Student: The target is a DUF4468 domain-containing protein.

Its sequence is: MIMKKTILTISLLVAISINIVGQNDTGFNSVPVVNGKVVFEQFIITNPDYSADQNYAQLQKWVKSRYSGSPLLSGIRFDEKSNFVTVSAAANLVLPVNSAGVREEMIINYRFDATMTGAGCMVVIRDITYQSPKKDGDSFFSKKYTAEQTITDSSVNTPGAEGELRSNLRKASLDFFNGLYSEFNSLF

The starting minibinder is: MDRKALAQLAFQIFRQLRDEIEAMSDPDDDDKFFSSEYPNPLGMTFSEVIQKAVEKAEKKLAAQ

Tutor: All structures and binding effects here are model predictions, so experiments might show something different.

Student: What happens with valine in place of Ile50, in the binder's third helix?

Tutor: The modelled interface improves, and this variant becomes the reference, the best design so far. Valine rests against the target's Met122, as isoleucine does, but is one carbon smaller, and the binder shifts position. The shorter side chain may let the helix settle more comfortably against the target's strands.

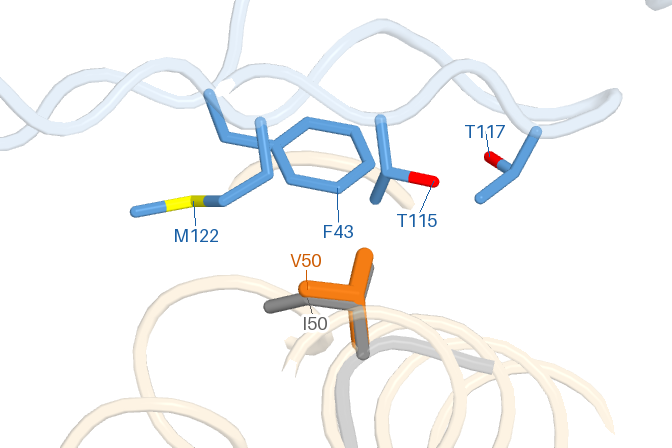
Valine in place of Ile50, with the old side chain gray, the new one orange, and target residues Phe43, Thr115, Thr117 and Met122 blue. Dashes in these pictures mark polar contacts in a single prediction; the text counts only contacts that most of the models share.

Student: What about lysine in place of Arg3 in the first helix, with proline in place of Asp31 in the second?

Tutor: Predicted binding is about the same, so the reference stays. Arg3 hydrogen-bonds to the target's Thr46, including its backbone, and touches Pro48. Lysine lies against both of those and Ile45, and bonds to the backbone of the target's Gly118 instead. Proline gives up Asp31's salt bridge to the target's Arg126. The binder also moves, and its Glu22 loses a hydrogen bond to the target's Asn35.

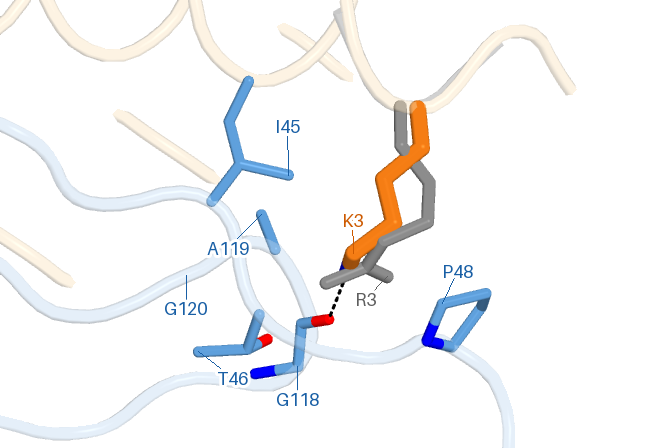
Lysine in place of Arg3, with target residues including Ile45, Thr46, Pro48 and Gly118.

Student: And glutamate in place of Arg3, together with leucine in place of Phe11?

Tutor: This variant is expected to be a far weaker binder, and is set aside. It has no reliable placement on the target, so only the old contacts offer clues. In the reference, Phe11 reaches from the first helix to the target's Glu41, Gln42, Phe43 and Met122. Leucine may fill that space poorly, while glutamate cannot donate the hydrogen bonds Arg3 offers the target's Thr46. Either mutation, or both, could be responsible.

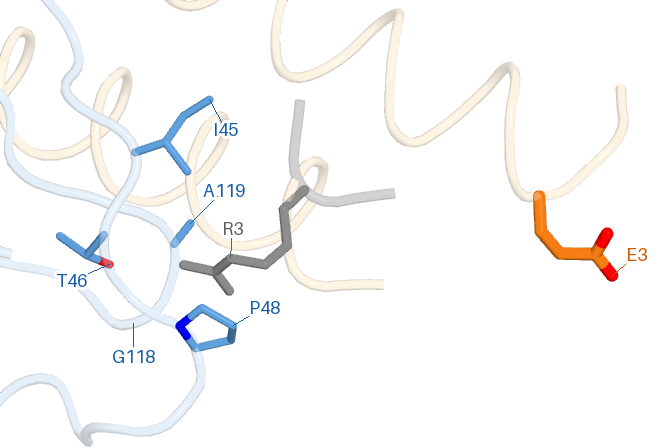
Glutamate in place of Arg3, overlaid on the reference pose beside target residues including Thr46, Pro48 and Ala119.

Student: How does glutamine in place of Asp31 fare?

Tutor: The modelled interface holds steady, and the reference is kept. Aspartate pairs with the target's Arg126 but also sits near its negatively charged Asp127, whereas glutamine only grazes those two and Arg111. Losing an attraction and a repulsion together may roughly cancel out.

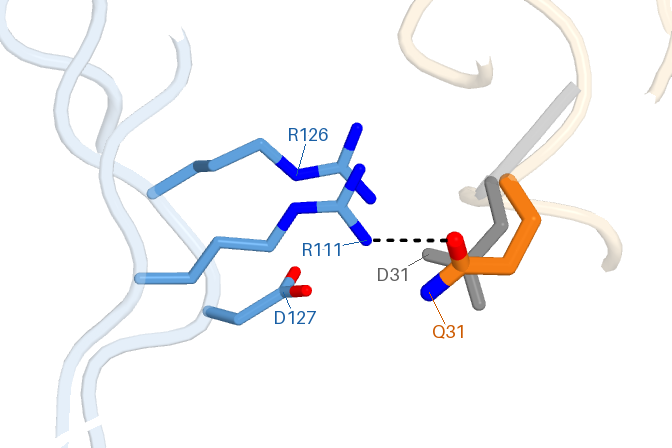
Glutamine in place of Asp31, with target residues Arg111, Arg126 and Asp127.

Student: What does leucine in place of Gln51 do in the third helix?

Tutor: It makes the modelled interface deteriorate sharply, so Gln51 stays. Glutamine only brushes the target's Thr117, and the variant cannot be positioned with confidence. The contacts don't explain so large a loss.

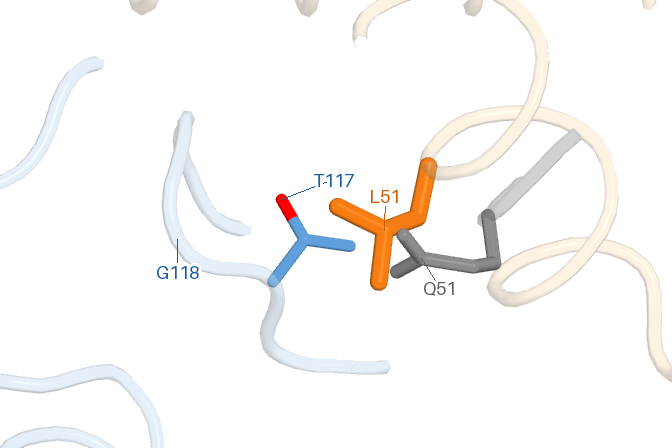
Leucine in place of Gln51, overlaid on the reference pose beside target residues Thr117 and Gly118.

Student: How about tyrosine in place of Lys4, in the first helix?

Tutor: The variant is expected to bind about as well as the reference, which keeps its lysine. Lys4 lies against the target's Ile45, while tyrosine hardly reaches that residue. The aromatic ring apparently finds no useful extra surface here.

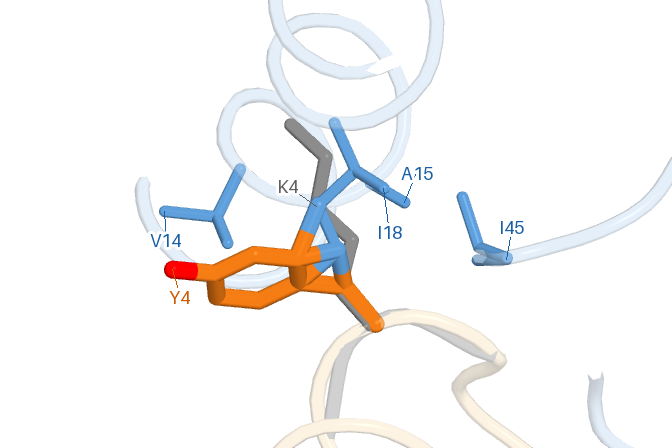
Tyrosine in place of Lys4, with target residues Val14, Ala15, Ile18 and Ile45.

Student: Suppose the binder has phenylalanine in place of Leu6 and tyrosine in place of Phe46.

Tutor: A much weaker binder is expected, and neither mutation is kept. Position 6, in the first helix, touches the target's Ala119 with either side chain. In the third helix, Tyr46 retains Phe46's contacts with the target's Phe84, Asp113 and Val124, but loses Ala114 and Met122. The binder's Val54 also parts from the target's Ala119. A bulkier residue at 6 might crowd Val54 away, or the added hydroxyl at 46 might suit that largely nonpolar patch poorly, but the effects can't be separated.

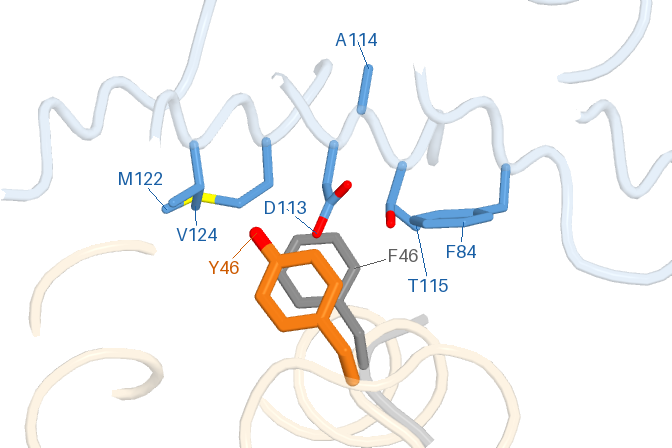
Tyrosine in place of Phe46, with target residues including Phe84, Asp113, Met122 and Val124.

Student: What comes of arginine in place of Phe14, in the first helix?

Tutor: The modelled interface deteriorates greatly, and the reference stands. Phe14 sits against the target's Met122, a favorable pairing of an aromatic ring with a sulfur-containing side chain. No dependable bound arrangement emerges for the variant, but a plausible cost is placing a charge against that hydrophobic surface.

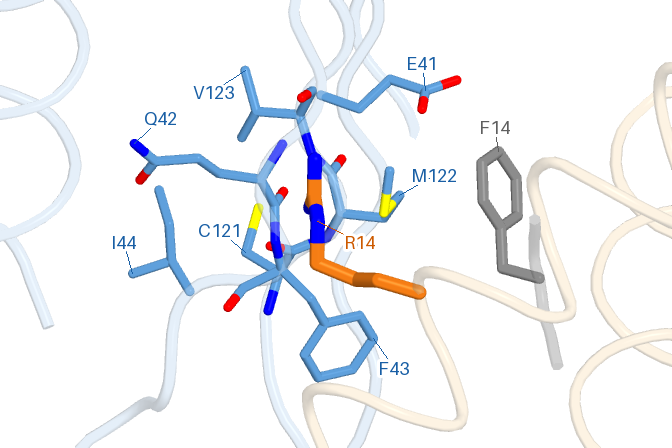
Arginine in place of Phe14, overlaid on the reference pose beside target residues including Glu41, Phe43 and Met122.

Student: And histidine in place of Arg3, with tryptophan in place of Phe34?

Tutor: Expected binding is essentially unchanged, and neither is carried forward. Histidine keeps a hydrogen bond to the backbone of the target's Thr46 and touches Pro48 and Ala119, so it seems to cover part of arginine's role. In the second helix, tryptophan stays against the target's Arg126, but lacks Phe34's contact with Val124 and backbone hydrogen bond to Arg111.

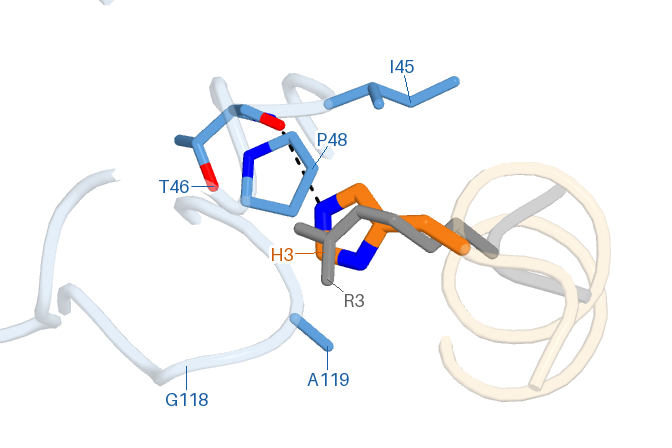
Histidine in place of Arg3, with target residues including Thr46, Pro48 and Ala119.

Student: What about tryptophan in place of Arg18, plus aspartate in place of Ser47?

Tutor: That pair is expected to give a far weaker binder, so it is dropped. In the reference, Arg18 in the first helix forms a salt bridge with the target's Glu41 and touches Val34, while Ser47 in the third hydrogen-bonds to the target's Thr115. Where the variant sits is uncertain. Tryptophan cannot supply the salt bridge, and aspartate may be costly to bury, so either could contribute.

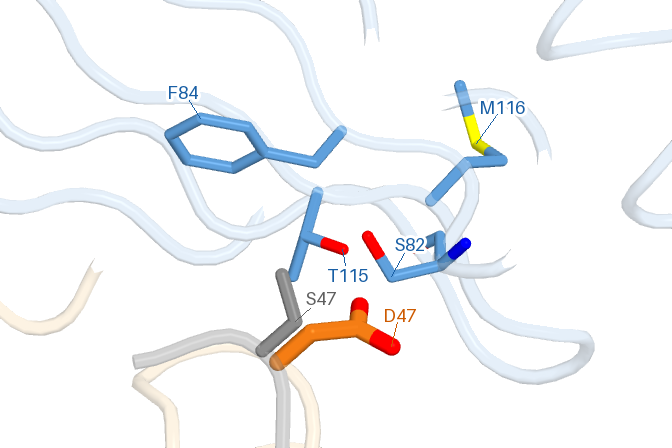
Aspartate in place of Ser47, overlaid on the reference pose beside target residues Ser82, Phe84, Thr115 and Met116.

Student: What happens with tyrosine in place of Phe14 and phenylalanine in place of Asp30?

Tutor: The variant is expected to be a stronger binder, and both mutations join Val50 in the reference. Tyrosine keeps the ring against the target's Met122 and adds packing and a hydrogen bond with Glu41. In the second helix, position 30 trades a salt bridge with the target's Lys37 for contact with Val34 and Asn35.

The binder shifts as well: its Arg3 gains contact with the target's Ala119 and its Arg18 nestles against Glu41, while its Phe46 leaves the target's Asp113. Both mutations look useful, but neither can take the credit alone.

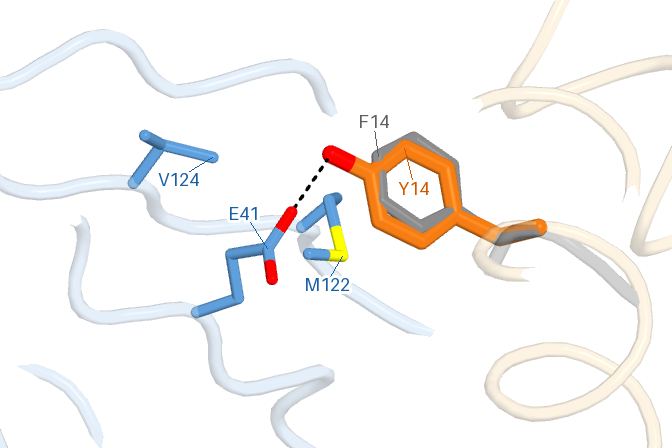
Tyrosine in place of Phe14, with target residues Glu41, Met122 and Val124.

Student: How does lysine in place of Arg15, in the first helix, compare?

Tutor: The modelled interface is about as good as before, and Arg15 remains. Arginine only skims the target's Asn19, and lysine makes no lasting contact, which suggests a peripheral position. Elsewhere, the binder's Phe46 gains contact with the target's Met122, while its Arg3 loses contact with the target's Ala119.

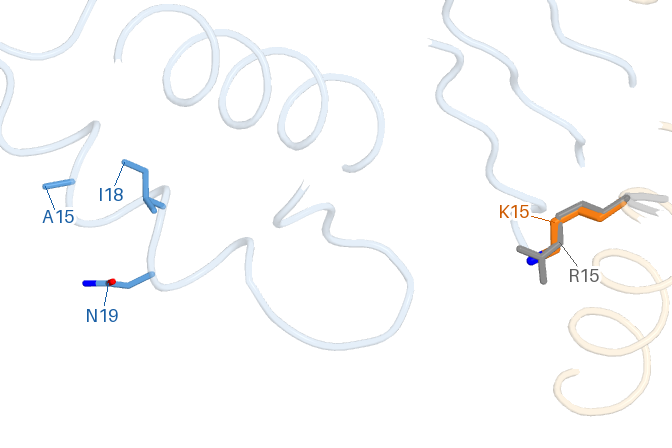
Lysine in place of Arg15, with target residues Ala15, Ile18 and Asn19.

Student: And proline in place of Ser47?

Tutor: With proline the modelled interface improves, making this the new reference. Serine's hydrogen bond to the target's Thr115 gives way to a ring resting on Ser82, Phe84 and Thr115, though the binder's Phe30 loses touch with the target's Asn35. The broader packing probably outweighs the lost bond. Proline often disrupts helices, but it can fit well in a first turn, where this position appears to lie.

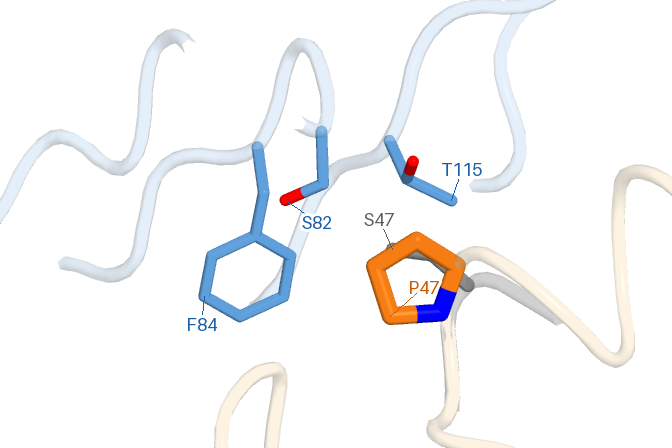
Proline in place of Ser47, with target residues Ser82, Phe84 and Thr115.

Student: What follows from aspartate in place of Arg3 and aspartate in place of Phe33?

Tutor: The modelled interface deteriorates severely, and the reference is unchanged. Asp3 loses arginine's hydrogen bonds to the target's Thr46 and Ala119, and only grazes Ile45 and Pro48. Position 33, in the second helix, has no consistent target contact either way, though it could influence the binder's own fold.

The binder moves, separating its Tyr14 from the target's Glu41 and its Phe30 from the target's Val34. New contacts from its Ala10 and Phe46 to the target's Phe43 and Asp113, respectively, don't compensate. An acid at position 3 is a reasonable suspect, although it never appears without another mutation.

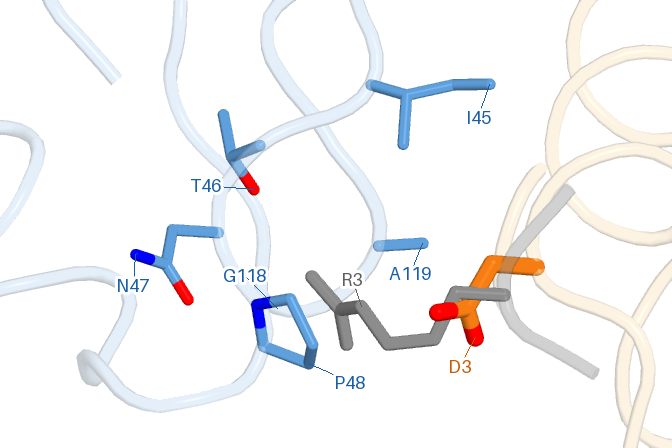
Aspartate in place of Arg3, with target residues including Ile45, Thr46, Pro48 and Ala119.

Student: What about proline in place of Ser36, in the loop after the second helix?

Tutor: It is expected to be neither a stronger nor a weaker binder, so serine stays. Proline gives up hydrogen bonds to the target's Arg77 and Asp79 but still lies against Asp79 and Phe84. Meanwhile, the binder's Ala10 and Phe30 pick up contacts with the target's Phe43 and Asn35, respectively. These may offset the loss, or the bonds may be worth little in competition with water.

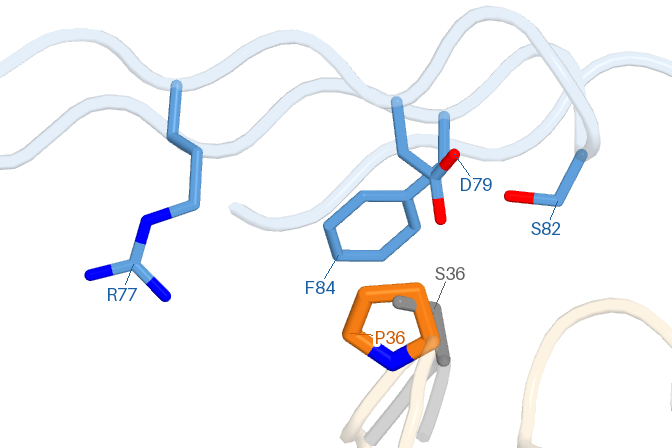
Proline in place of Ser36, with target residues Arg77, Asp79, Ser82 and Phe84.

Student: Which design ranks best overall?

Tutor: The one carrying Tyr14, Phe30, Pro47 and Val50. It is expected to be a far stronger binder than the start, and its interface is predicted with confidence.

Its sequence is: MDRKALAQLAFQIYRQLRDEIEAMSDPDDFDKFFSSEYPNPLGMTFPEVVQKAVEKAEKKLAAQ

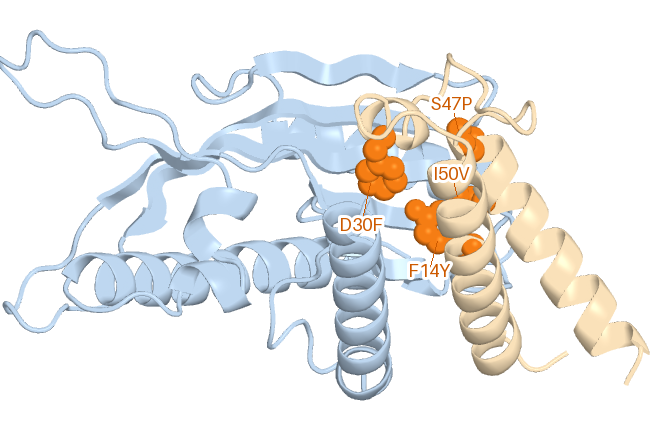
The whole final complex, with the target pale blue, the binder pale orange, and side chains that differ from the start as orange spheres.

Student: So what does this target want from a binder?

Tutor: The predictions favor a nonpolar face covering the target's Phe43, Phe84, Met122 and Val124. The binder supplies aromatic rings at 11, 14, 34 and 46, and compact side chains at Ala7, Pro47, Val50 and Val54. Its Phe30 extends that packing to the target's Val34, although its benefit is seen only together with Tyr14.

Around that face, they favor matched polar partners: the binder's Tyr14 and Arg18 for the target's Glu41, and a hydrogen-bond donor at binder position 3 for the target's backbone around Thr46 and Ala119. Arginine serves there, and lysine and histidine appear tolerated. Binder positions 4, 15, 31 and 36 accept the mutations tried with little effect.

The clearest things to avoid in the binder are arginine at 14 and leucine at 51, each predicted to be very damaging alone. Acids at 3, 33 or 47, phenylalanine at 6, leucine at 11, tryptophan at 18 and tyrosine at 46 also deserve caution, though the evidence against them comes only from paired mutations.